Substitutions in a nanobody designed against a Rhodobacterales transglycosylase

A site built from helices and the loops between them poses a mixed chemical problem: a binder must cover nonpolar side chains, find partners for exposed backbone and accommodate nearby charges of both signs. Here the site belongs to a transglycosylase from Rhodobacterales, possibly one domain of the full protein, and the binder is a 118-residue nanobody. All structures and outcomes below are model predictions, and none has been checked by experiment.

Target sequence: MTRQTQAIRRRTVLGALPLLALAACGDRGGFAFAARPTESPAENLATRTAGSPAPGRRPARRPSSRPSSRTASSATASDPPLYPNETPELRVLINRWADHYRVPRDLVHAQVKRESRHQPHVRAGPYWGLMQLLPQTARTMGFSGPNERLLDPDVNLQYGVKYLAGAWLVSGGDKTQAMKWYARGYYYEAKRLGLLKETGLI

Starting nanobody: QVQLQESGGGLVQPGGSLRLSCAASGSISSILWMGWYRQVPGKERELVATISNVGYTRFADSARGRFTISRGNAKNTVYLQMNNLKPEDTAVYYCWSLNLTPFGGETWGQGTQVTVSS

Co-folded model of the target and the binder:
Amino acid sequence: MTRQTQAIRRRTVLGALPLLALAACGDRGGFAFAARPTESPAENLATRTAGSPAPGRRPARRPSSRPSSRTASSATASDPPLYPNETPELRVLINRWADHYRVPRDLVHAQVKRESRHQPHVRAGPYWGLMQLLPQTARTMGFSGPNERLLDPDVNLQYGVKYLAGAWLVSGGDKTQAMKWYARGYYYEAKRLGLLKETGLI
Amino acid sequence: QVQLQESGGGLVQPGGSLRLSCAASGSISSILWMGWYRQVPGKERELVATISNVGYTRFADSARGRFTISRGNAKNTVYLQMNNLKPEDTAVYYCWSLNLTPFGGETWGQGTQVTVSS
């Protein structure tokens, strides 16, 4: 699938066909930007669901060592309770990168849950880590080095939340559409809105 | 900083109309999107309609076809025309903006009550 390579090149080729919205399969869908034609969300969900059993019940909050209420409130009062595989340390990283790129925290939490169920080492086909980044997408966002670095949650969030920030900007405030743009790619929508530089796609 | 001020809320009967206004001040050249969210007590805020600095619009499904959004002459004011209002449209309506900065950012108004009831 050409979606895994040269995301940048693909975006320039597809500028003329937003029709597109549907054509997320193949040419248009900003293929290189984490999008897959049909299986991406379902495949990732199945993988993440299978990998998130009770062990992620936050072993870091072993009942005897610390009251679990502290873990439940390690985020701000507006944050959701920790997810089954989410540690307090991971929550801090998610919130820091959300705030750094000024993406709503709940949007980033929802995306991470959808992509990996908070499991930093998940690999599903060509997709890597916590936010299921294609390496080409990460490189477009400024990542360098071996792909294995994308299994580090801090690295993955740095570039994954940056990519989500672009989807958020083109969404016009619609968080559901932002998540769809993340999965499909948004090069042509960013171009239409005059946001290619602001989203880091050029 | 951007500041947002709403006006135009009120009480109207089902089938009626209201026009909301939102005026932005401060760093208005940084605004990418302006528009409205609404909040029913006990629920999260939800997008109603937004308009970009170049005129593209977004609408929630519940608003599409009944509401229109437009910008004023100076581009720092946004209007939401709400037609054929239903009791389900009863909510506090918040003006909202998404700003271009080195990293964007949201700004919220204080809200105006819209009540649709007989």
């Amino acid at each position: 699938m050409t979606r895994q390579t040269q995301a940048i090149r693909r975006r320039t080729v597809l500028g003329a066909l937003p029709l597109l919205a549907l054509a997320a399969c193949g040419d248009r869908g900003g293929f290189a930007f984490a999008a897959r034609p049909t299986e991406s969300p379902a495949e990732n969900l199945a993988t993440r669901t299978a990998g998130s059993p009770a062990p992620g019940r936050r072993p870091a909050r072993r009942p005897s060592s610390r009251p679990s209420s502290r873990t439940a409130s390690s985020a701000t009062a507006s944050d959701p309770p920790l997810y089954p595989n989410e540690t307090p340390e991971l929550r801090v990283l998610i919130n820091r990168w959300a705030d750094h790129y000024r993406v709503p925290r709940d949007l980033v939490h929802a995306q991470v849950k959808r992509e990996s169920r908070h499991q930093p080492h998940v690999r599903a086909g060509p997709y890597w880590g916590l936010m299921q980044l294609l390496p080409q997408t990460a490189r477009t966002m400024g990542f360098s080095g071996p792909n294995e670095r994308l299994l580090d949650p801090d690295v993955n969030l740095q570039y994954g939340v940056k990519y989500l920030a672009g989807a958020w900007l083109v969404s016009g405030g619609d968080k559901t559409q932002a998540m769809k743009w993340y999965a499909r790619g948004y090069y042509y929508e960013a171009k239409r809105l005059g946001l290619l530089k602001e989203t880091g796609l050029i | 900083q951007v500041q947002l001020q709403e006006s135009g809320g009120g009480l109207v009967q089902p089938g009626g109309s209201l026009r909301l206004s939102c005026a932005a001040s401060g760093s208005i050249s940084s605004i990418l999107w302006m528009g409205w969210y609404r909040q029913v007590p006990g629920k999260e805020r939800e997008l109603v309609a937004t308009i970009s600095n170049v005129g593209y619009t977004r609408f929630a499904d519940s608003a599409r076809g009944r509401f229109t959004i437009s910008r004023g002459n100076a581009k720092n004011t946004v209007y939401l025309q709400m037609n054929n209002l239903k009791p389900e449209d009863t909510a506090v309506y918040y003006c909202w903006s998404l700003n271009l900065t080195p990293f964007g950012g949201e700004t919220w108004g204080q809200g105006t009550q819209v009540t649709v009831s007989s």

Residues are numbered sequentially along each chain, not by an antibody scheme. The starting nanobody uses all three CDRs and part of its framework to meet the target around W168 to D174 and E189 to E198, with CDR3 also reaching target Y101. Each trial is compared with the parent, meaning the best design up to that point.

In trial 1, assuming the binder acquires W33→T in CDR1, the complex is predicted to be far less stable. The tryptophan donates a hydrogen bond to the backbone of target L169 and rests against G172 and L193. With threonine, the model cannot place the binder reliably. A short side chain probably cannot supply both the reach and the broad surface of the indole.

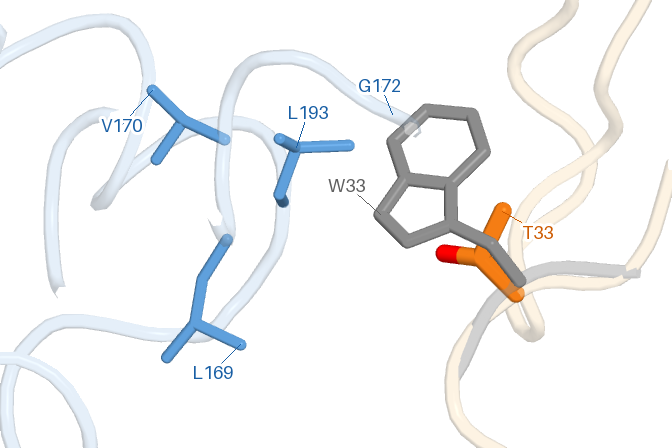
W33→T overlaid on the parent's pose near target L169, V170, G172 and L193, with the old side chain in gray, the new one in orange and target residues in blue. Throughout, dashed lines are the polar contacts of just the one model drawn; the description keeps to bonds found in a majority of the models.

In trial 2, the L98→A variant's engagement with the target likely fades sharply. This CDR3 leucine lies against target W168 and L169, and the alanine variant has no dependable binding arrangement. Trimming the side chain to a methyl group presumably leaves this hydrophobic patch poorly covered.

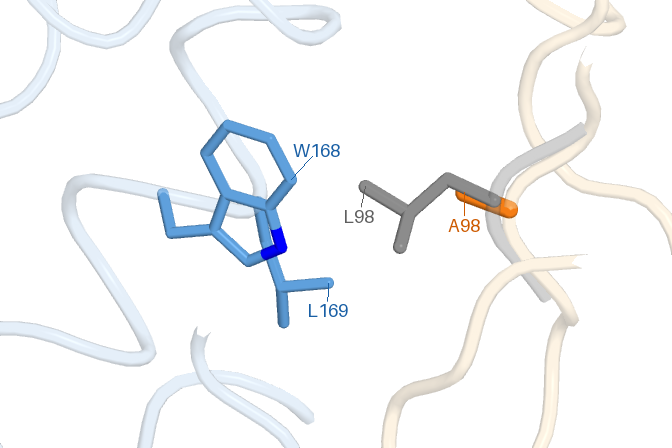
L98→A overlaid on the parent's pose beside target W168 and L169.

In trial 3, Y56→M in CDR2 together with F103→S in CDR3 is predicted to make the nanobody bind far worse. Tyrosine contacts target R192 and L193, whereas methionine meets G172 in a different binding orientation. Serine gives up the phenylalanine's contact with target Y101 and finds no lasting partner. Two aromatic rings disappear together, so the loss cannot be assigned to either.

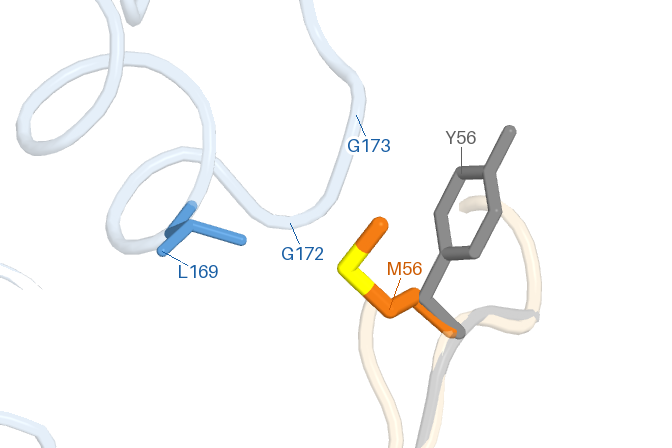
Y56→M near target L169, G172 and G173, with the parent overlaid on the new pose.

In trial 4, with W96→F in CDR3, the complex is expected to be much less stable. Tryptophan covers target W168, G172 and G173, but phenylalanine only grazes the glycines. The binder moves, and its L47, L100 and E106 lose contact with target G173, L169 and W168, respectively. Glycines leave the backbone open to a flat ring, and the smaller ring seems insufficient to cover it.

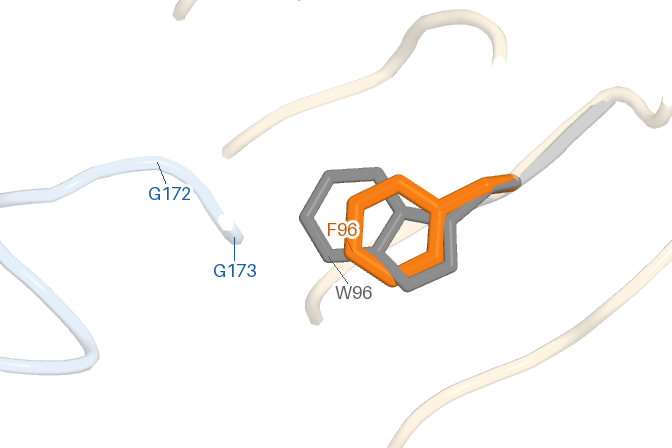
W96→F beside target G172 and G173, with the parent overlaid on the new pose.

In trial 5, the R58→N variant's engagement likely intensifies. The CDR2 arginine forms a hydrogen bond to the backbone of target V170 and a salt bridge with E189, but sits near the positive R192. Asparagine instead bonds to the backbone of target S171 and G172. As the binder resettles, its F103 gains target E198, while its L100 leaves E198 and its E106 leaves W168. Relief of repulsion and a good backbone fit may outweigh the lost salt bridge. This variant becomes the parent.

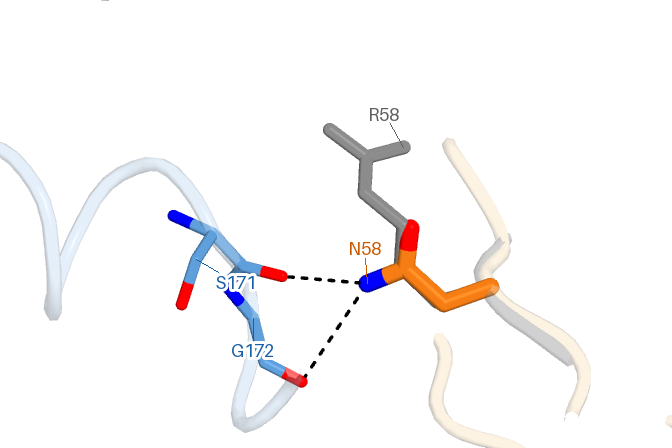
R58→N beside target S171 and G172, with the earlier binder overlaid on the new pose.

In trial 6, F103→P with G105→A, both in CDR3, is predicted to make the nanobody bind better. The phenylalanine's contacts with target A165, L169 and E198 give way to a hydrogen bond from the proline's backbone to target R102. Binder position 105 only brushes R102, before and after. Both substitutions restrict backbone freedom and may steady the loop, though their contributions are not separated. Both join N58 in the new parent.

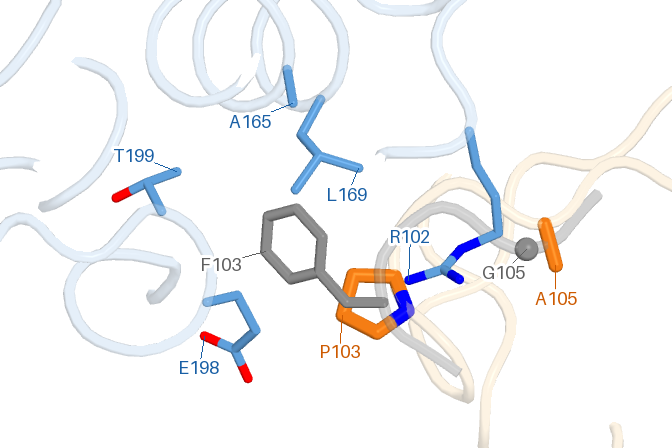
F103→P and G105→A with target R102, A165, L169, E198 and T199.

In trial 7, if the binder takes on P102→I and P103→L, the modelled complex is far less stable. Isoleucine keeps the proline's contact with target R102, but leucine exchanges the backbone hydrogen bond to R102 for contact with target Y101. The binder shifts, bringing its E106 against target W168. Removing consecutive prolines may loosen the loop more than the added hydrophobic surface repays.

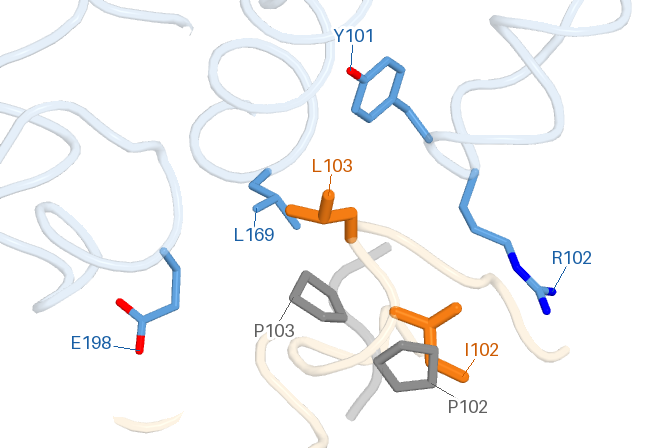
P102→I and P103→L with target Y101, R102, L169 and E198.

In trial 8, engagement by the P102→D variant likely weakens greatly. Aspartate might seem a natural partner for target R102, yet it hardly reaches the arginine that proline rests against, and no salt bridge appears. The binder again shifts, with its E106 meeting target W168. The proline's shape apparently matters more here than an opposite charge.

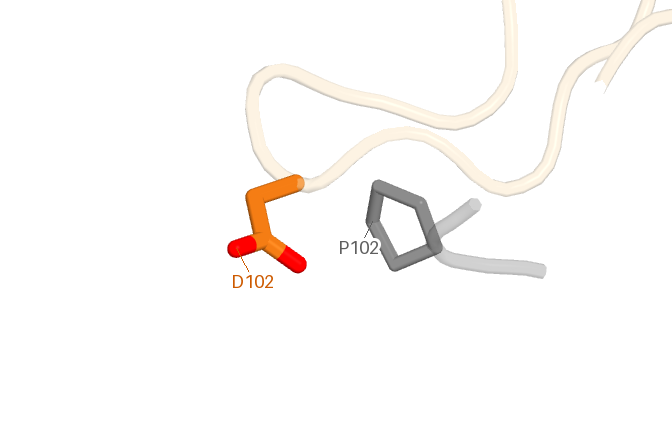
P102→D, with the parent overlaid on the new pose and no target residue near enough to draw.

In trial 9, T50→V in CDR2 is predicted to make the nanobody bind much worse. Valine is similar in size but lacks the hydroxyl, so the hydrogen bond to the backbone of target G172 is replaced by nonpolar contact with L193. The binder moves, separating its L32 from target L169 and its L47 from G173. The hydroxyl probably helps hold the nanobody in register.

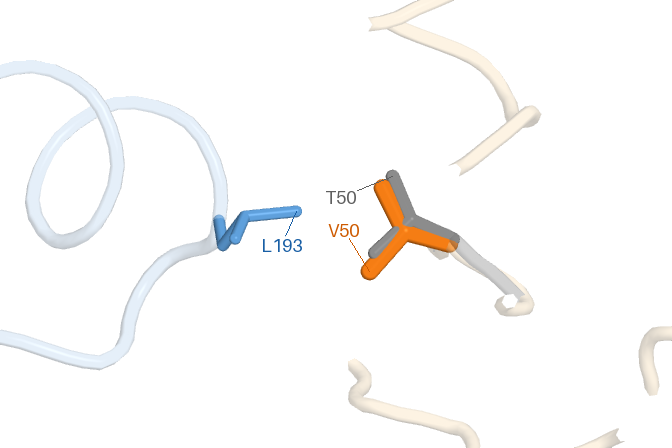
T50→V beside target L193, with the parent overlaid on the new pose.

In trial 10, assuming the binder acquires P102→D and E106→H in CDR3, the complex is expected to be far less stable. Aspartate again only skims target R102, and position 106 trades marginal contact with target W168 for marginal contact with target P104. In the shifted complex, binder V54 meets target L193, binder W96 meets W168, and binder L100 gains a backbone hydrogen bond to R102 while leaving L195. Since P102→D is already costly alone, the trial shows only that histidine does not rescue it.

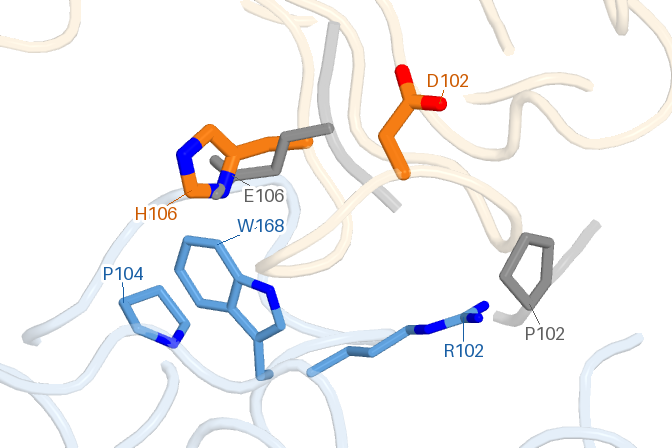
P102→D and E106→H with target R102, P104 and W168.

In trial 11, the Y56→E variant's engagement likely remains about steady. Glutamate keeps contact with target R192 and adds a salt bridge to it, but loses L193 and approaches the negative E189. These effects plausibly cancel, and the parent is retained.

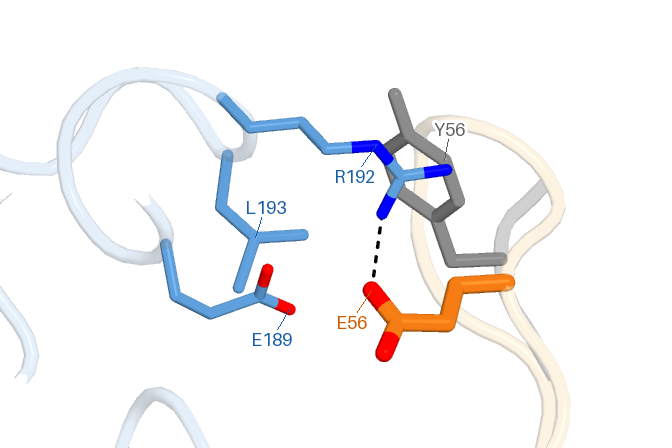
Y56→E with target E189, R192 and L193.

In trial 12, G104→Q in CDR3 is predicted to make the nanobody bind far worse. Glycine lies at the fringe of target R102 and L169, and glutamine keeps only a faint contact with R102. The binder shifts so that its L100 meets target L169, its E106 meets W168, and its E44 moves away from the like-charged target D106. These contacts do not explain the loss; the loop may need a backbone conformation that glycine adopts most easily.

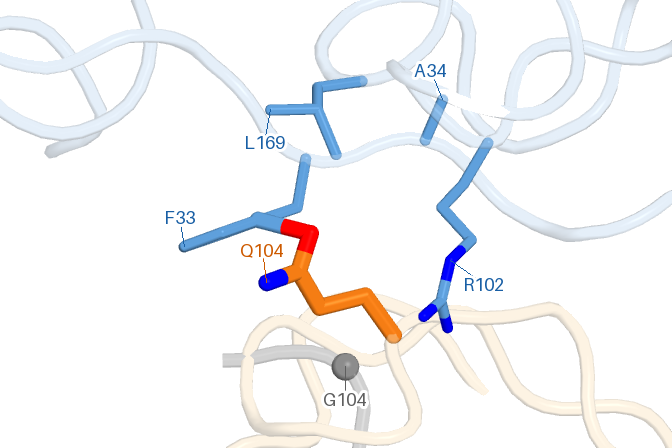
G104→Q with target F33, A34, R102 and L169.

In trial 13, with W33→K, the computed complex is much less stable. The tryptophan's hydrogen bond to target L169 and its contacts with G172 and L193 give way to no reliable arrangement at all. Lysine has length and can donate hydrogen bonds, but like threonine it lacks the rigid, flat ring that this pocket seems to need.

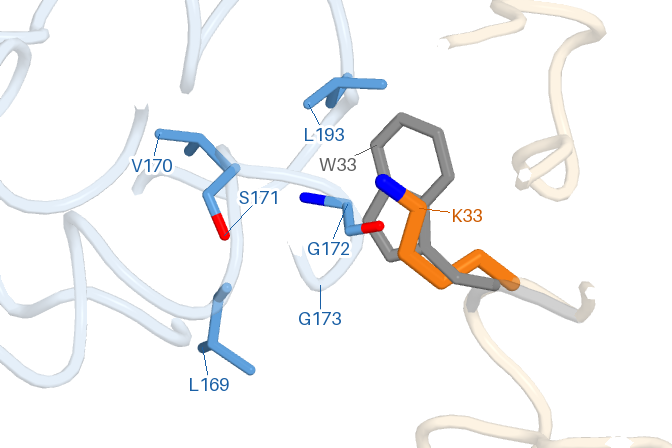
W33→K overlaid on the parent's pose near target L169 through G173 and L193.

In trial 14, engagement by the variant carrying W96→D and A105→I likely falls steeply. In the parent, tryptophan covers target G172 and G173 while alanine is only in light contact with R102; the variant cannot be placed with confidence. Trial 4 makes loss of the indole the likelier cause, although isoleucine may contribute.

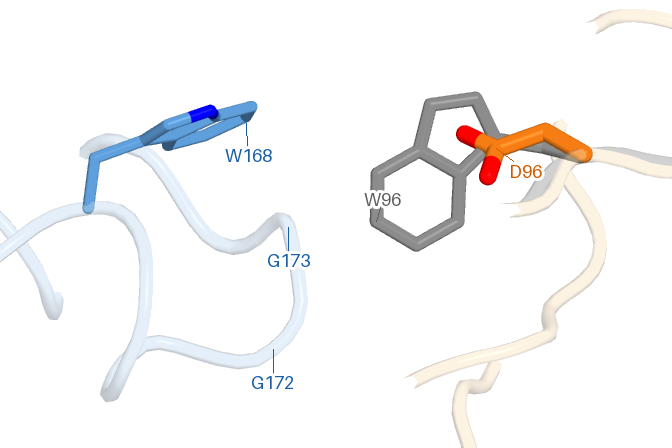
W96→D overlaid on the parent's pose near target W168, G172 and G173.

In trial 15, P103→R with G104→F is predicted to make the nanobody bind much worse. Arginine preserves the backbone hydrogen bond to target R102, and phenylalanine makes fuller contact than glycine, lying against A165 and L169. However, the binder shifts, and its L98 and L100 lose target W168 and L195, respectively. That hydrogen bond is evidently not enough, perhaps because the substitutions reshape the loop.

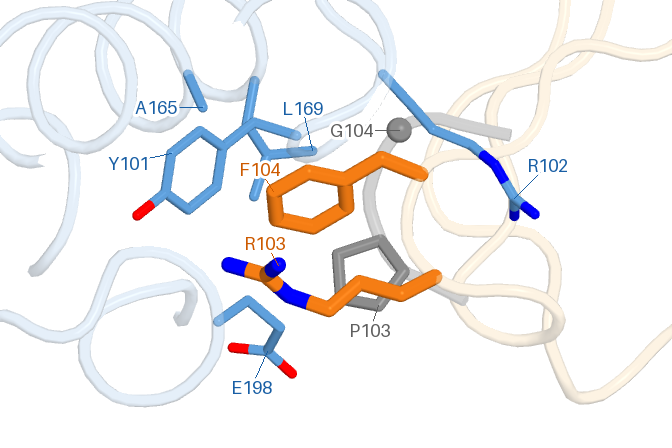
P103→R and G104→F with target Y101, R102, A165, L169 and E198.

In trial 16, if the binder acquires V54→I in CDR2, the complex is expected to be about as stable as before. The extra carbon turns a glancing contact with target L193 into a fuller one, and the binder shifts, with no apparent net benefit. The parent is retained.

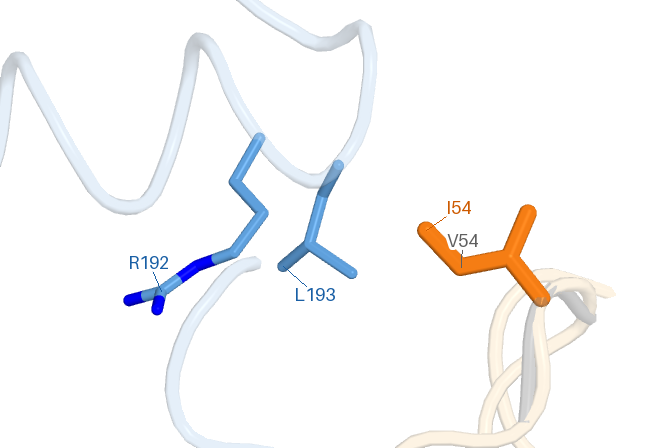
V54→I beside target R192 and L193, with the parent overlaid on the new pose.

The best design is therefore that of trial 6, carrying R58→N, F103→P and G105→A. Its interface is modelled with confidence, and it is predicted to bind far better than the starting nanobody.

Final nanobody: QVQLQESGGGLVQPGGSLRLSCAASGSISSILWMGWYRQVPGKERELVATISNVGYTNFADSARGRFTISRGNAKNTVYLQMNNLKPEDTAVYYCWSLNLTPPGAETWGQGTQVTVSS

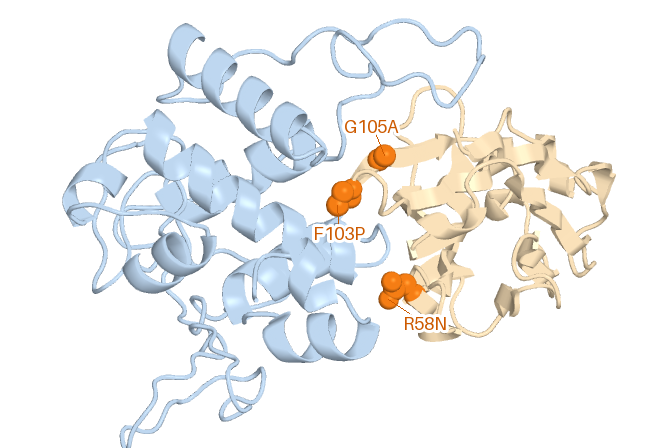
The final complex, with the target in pale blue, the binder in pale orange and the side chains that differ from the start as orange spheres.

The predictions favor a binder that fits closely around the target's L169 to G173 backbone. Tryptophans at binder positions 33 and 96 cover the glycines, while W33, T50 and a neutral N58 supply hydrogen bonds. Binder L98 covers target W168 and L169. Binder L32, Y37, L47 and L100 also contribute contacts, but are never varied. Toward target R102, the favored CDR3 reads P102, P103, G104 and A105, probably for the shape it gives the loop. Positions 54 and 56, facing target L193 and R192, tolerate isoleucine and glutamate, respectively, without predicted gain.

The predictions argue against replacing either tryptophan, shortening L98, removing the hydroxyl of T50, placing arginine at 58 near target R192, or putting larger or charged side chains into binder positions 102 to 104. At this site, an added contact seems worth little if it unseats the ones already made.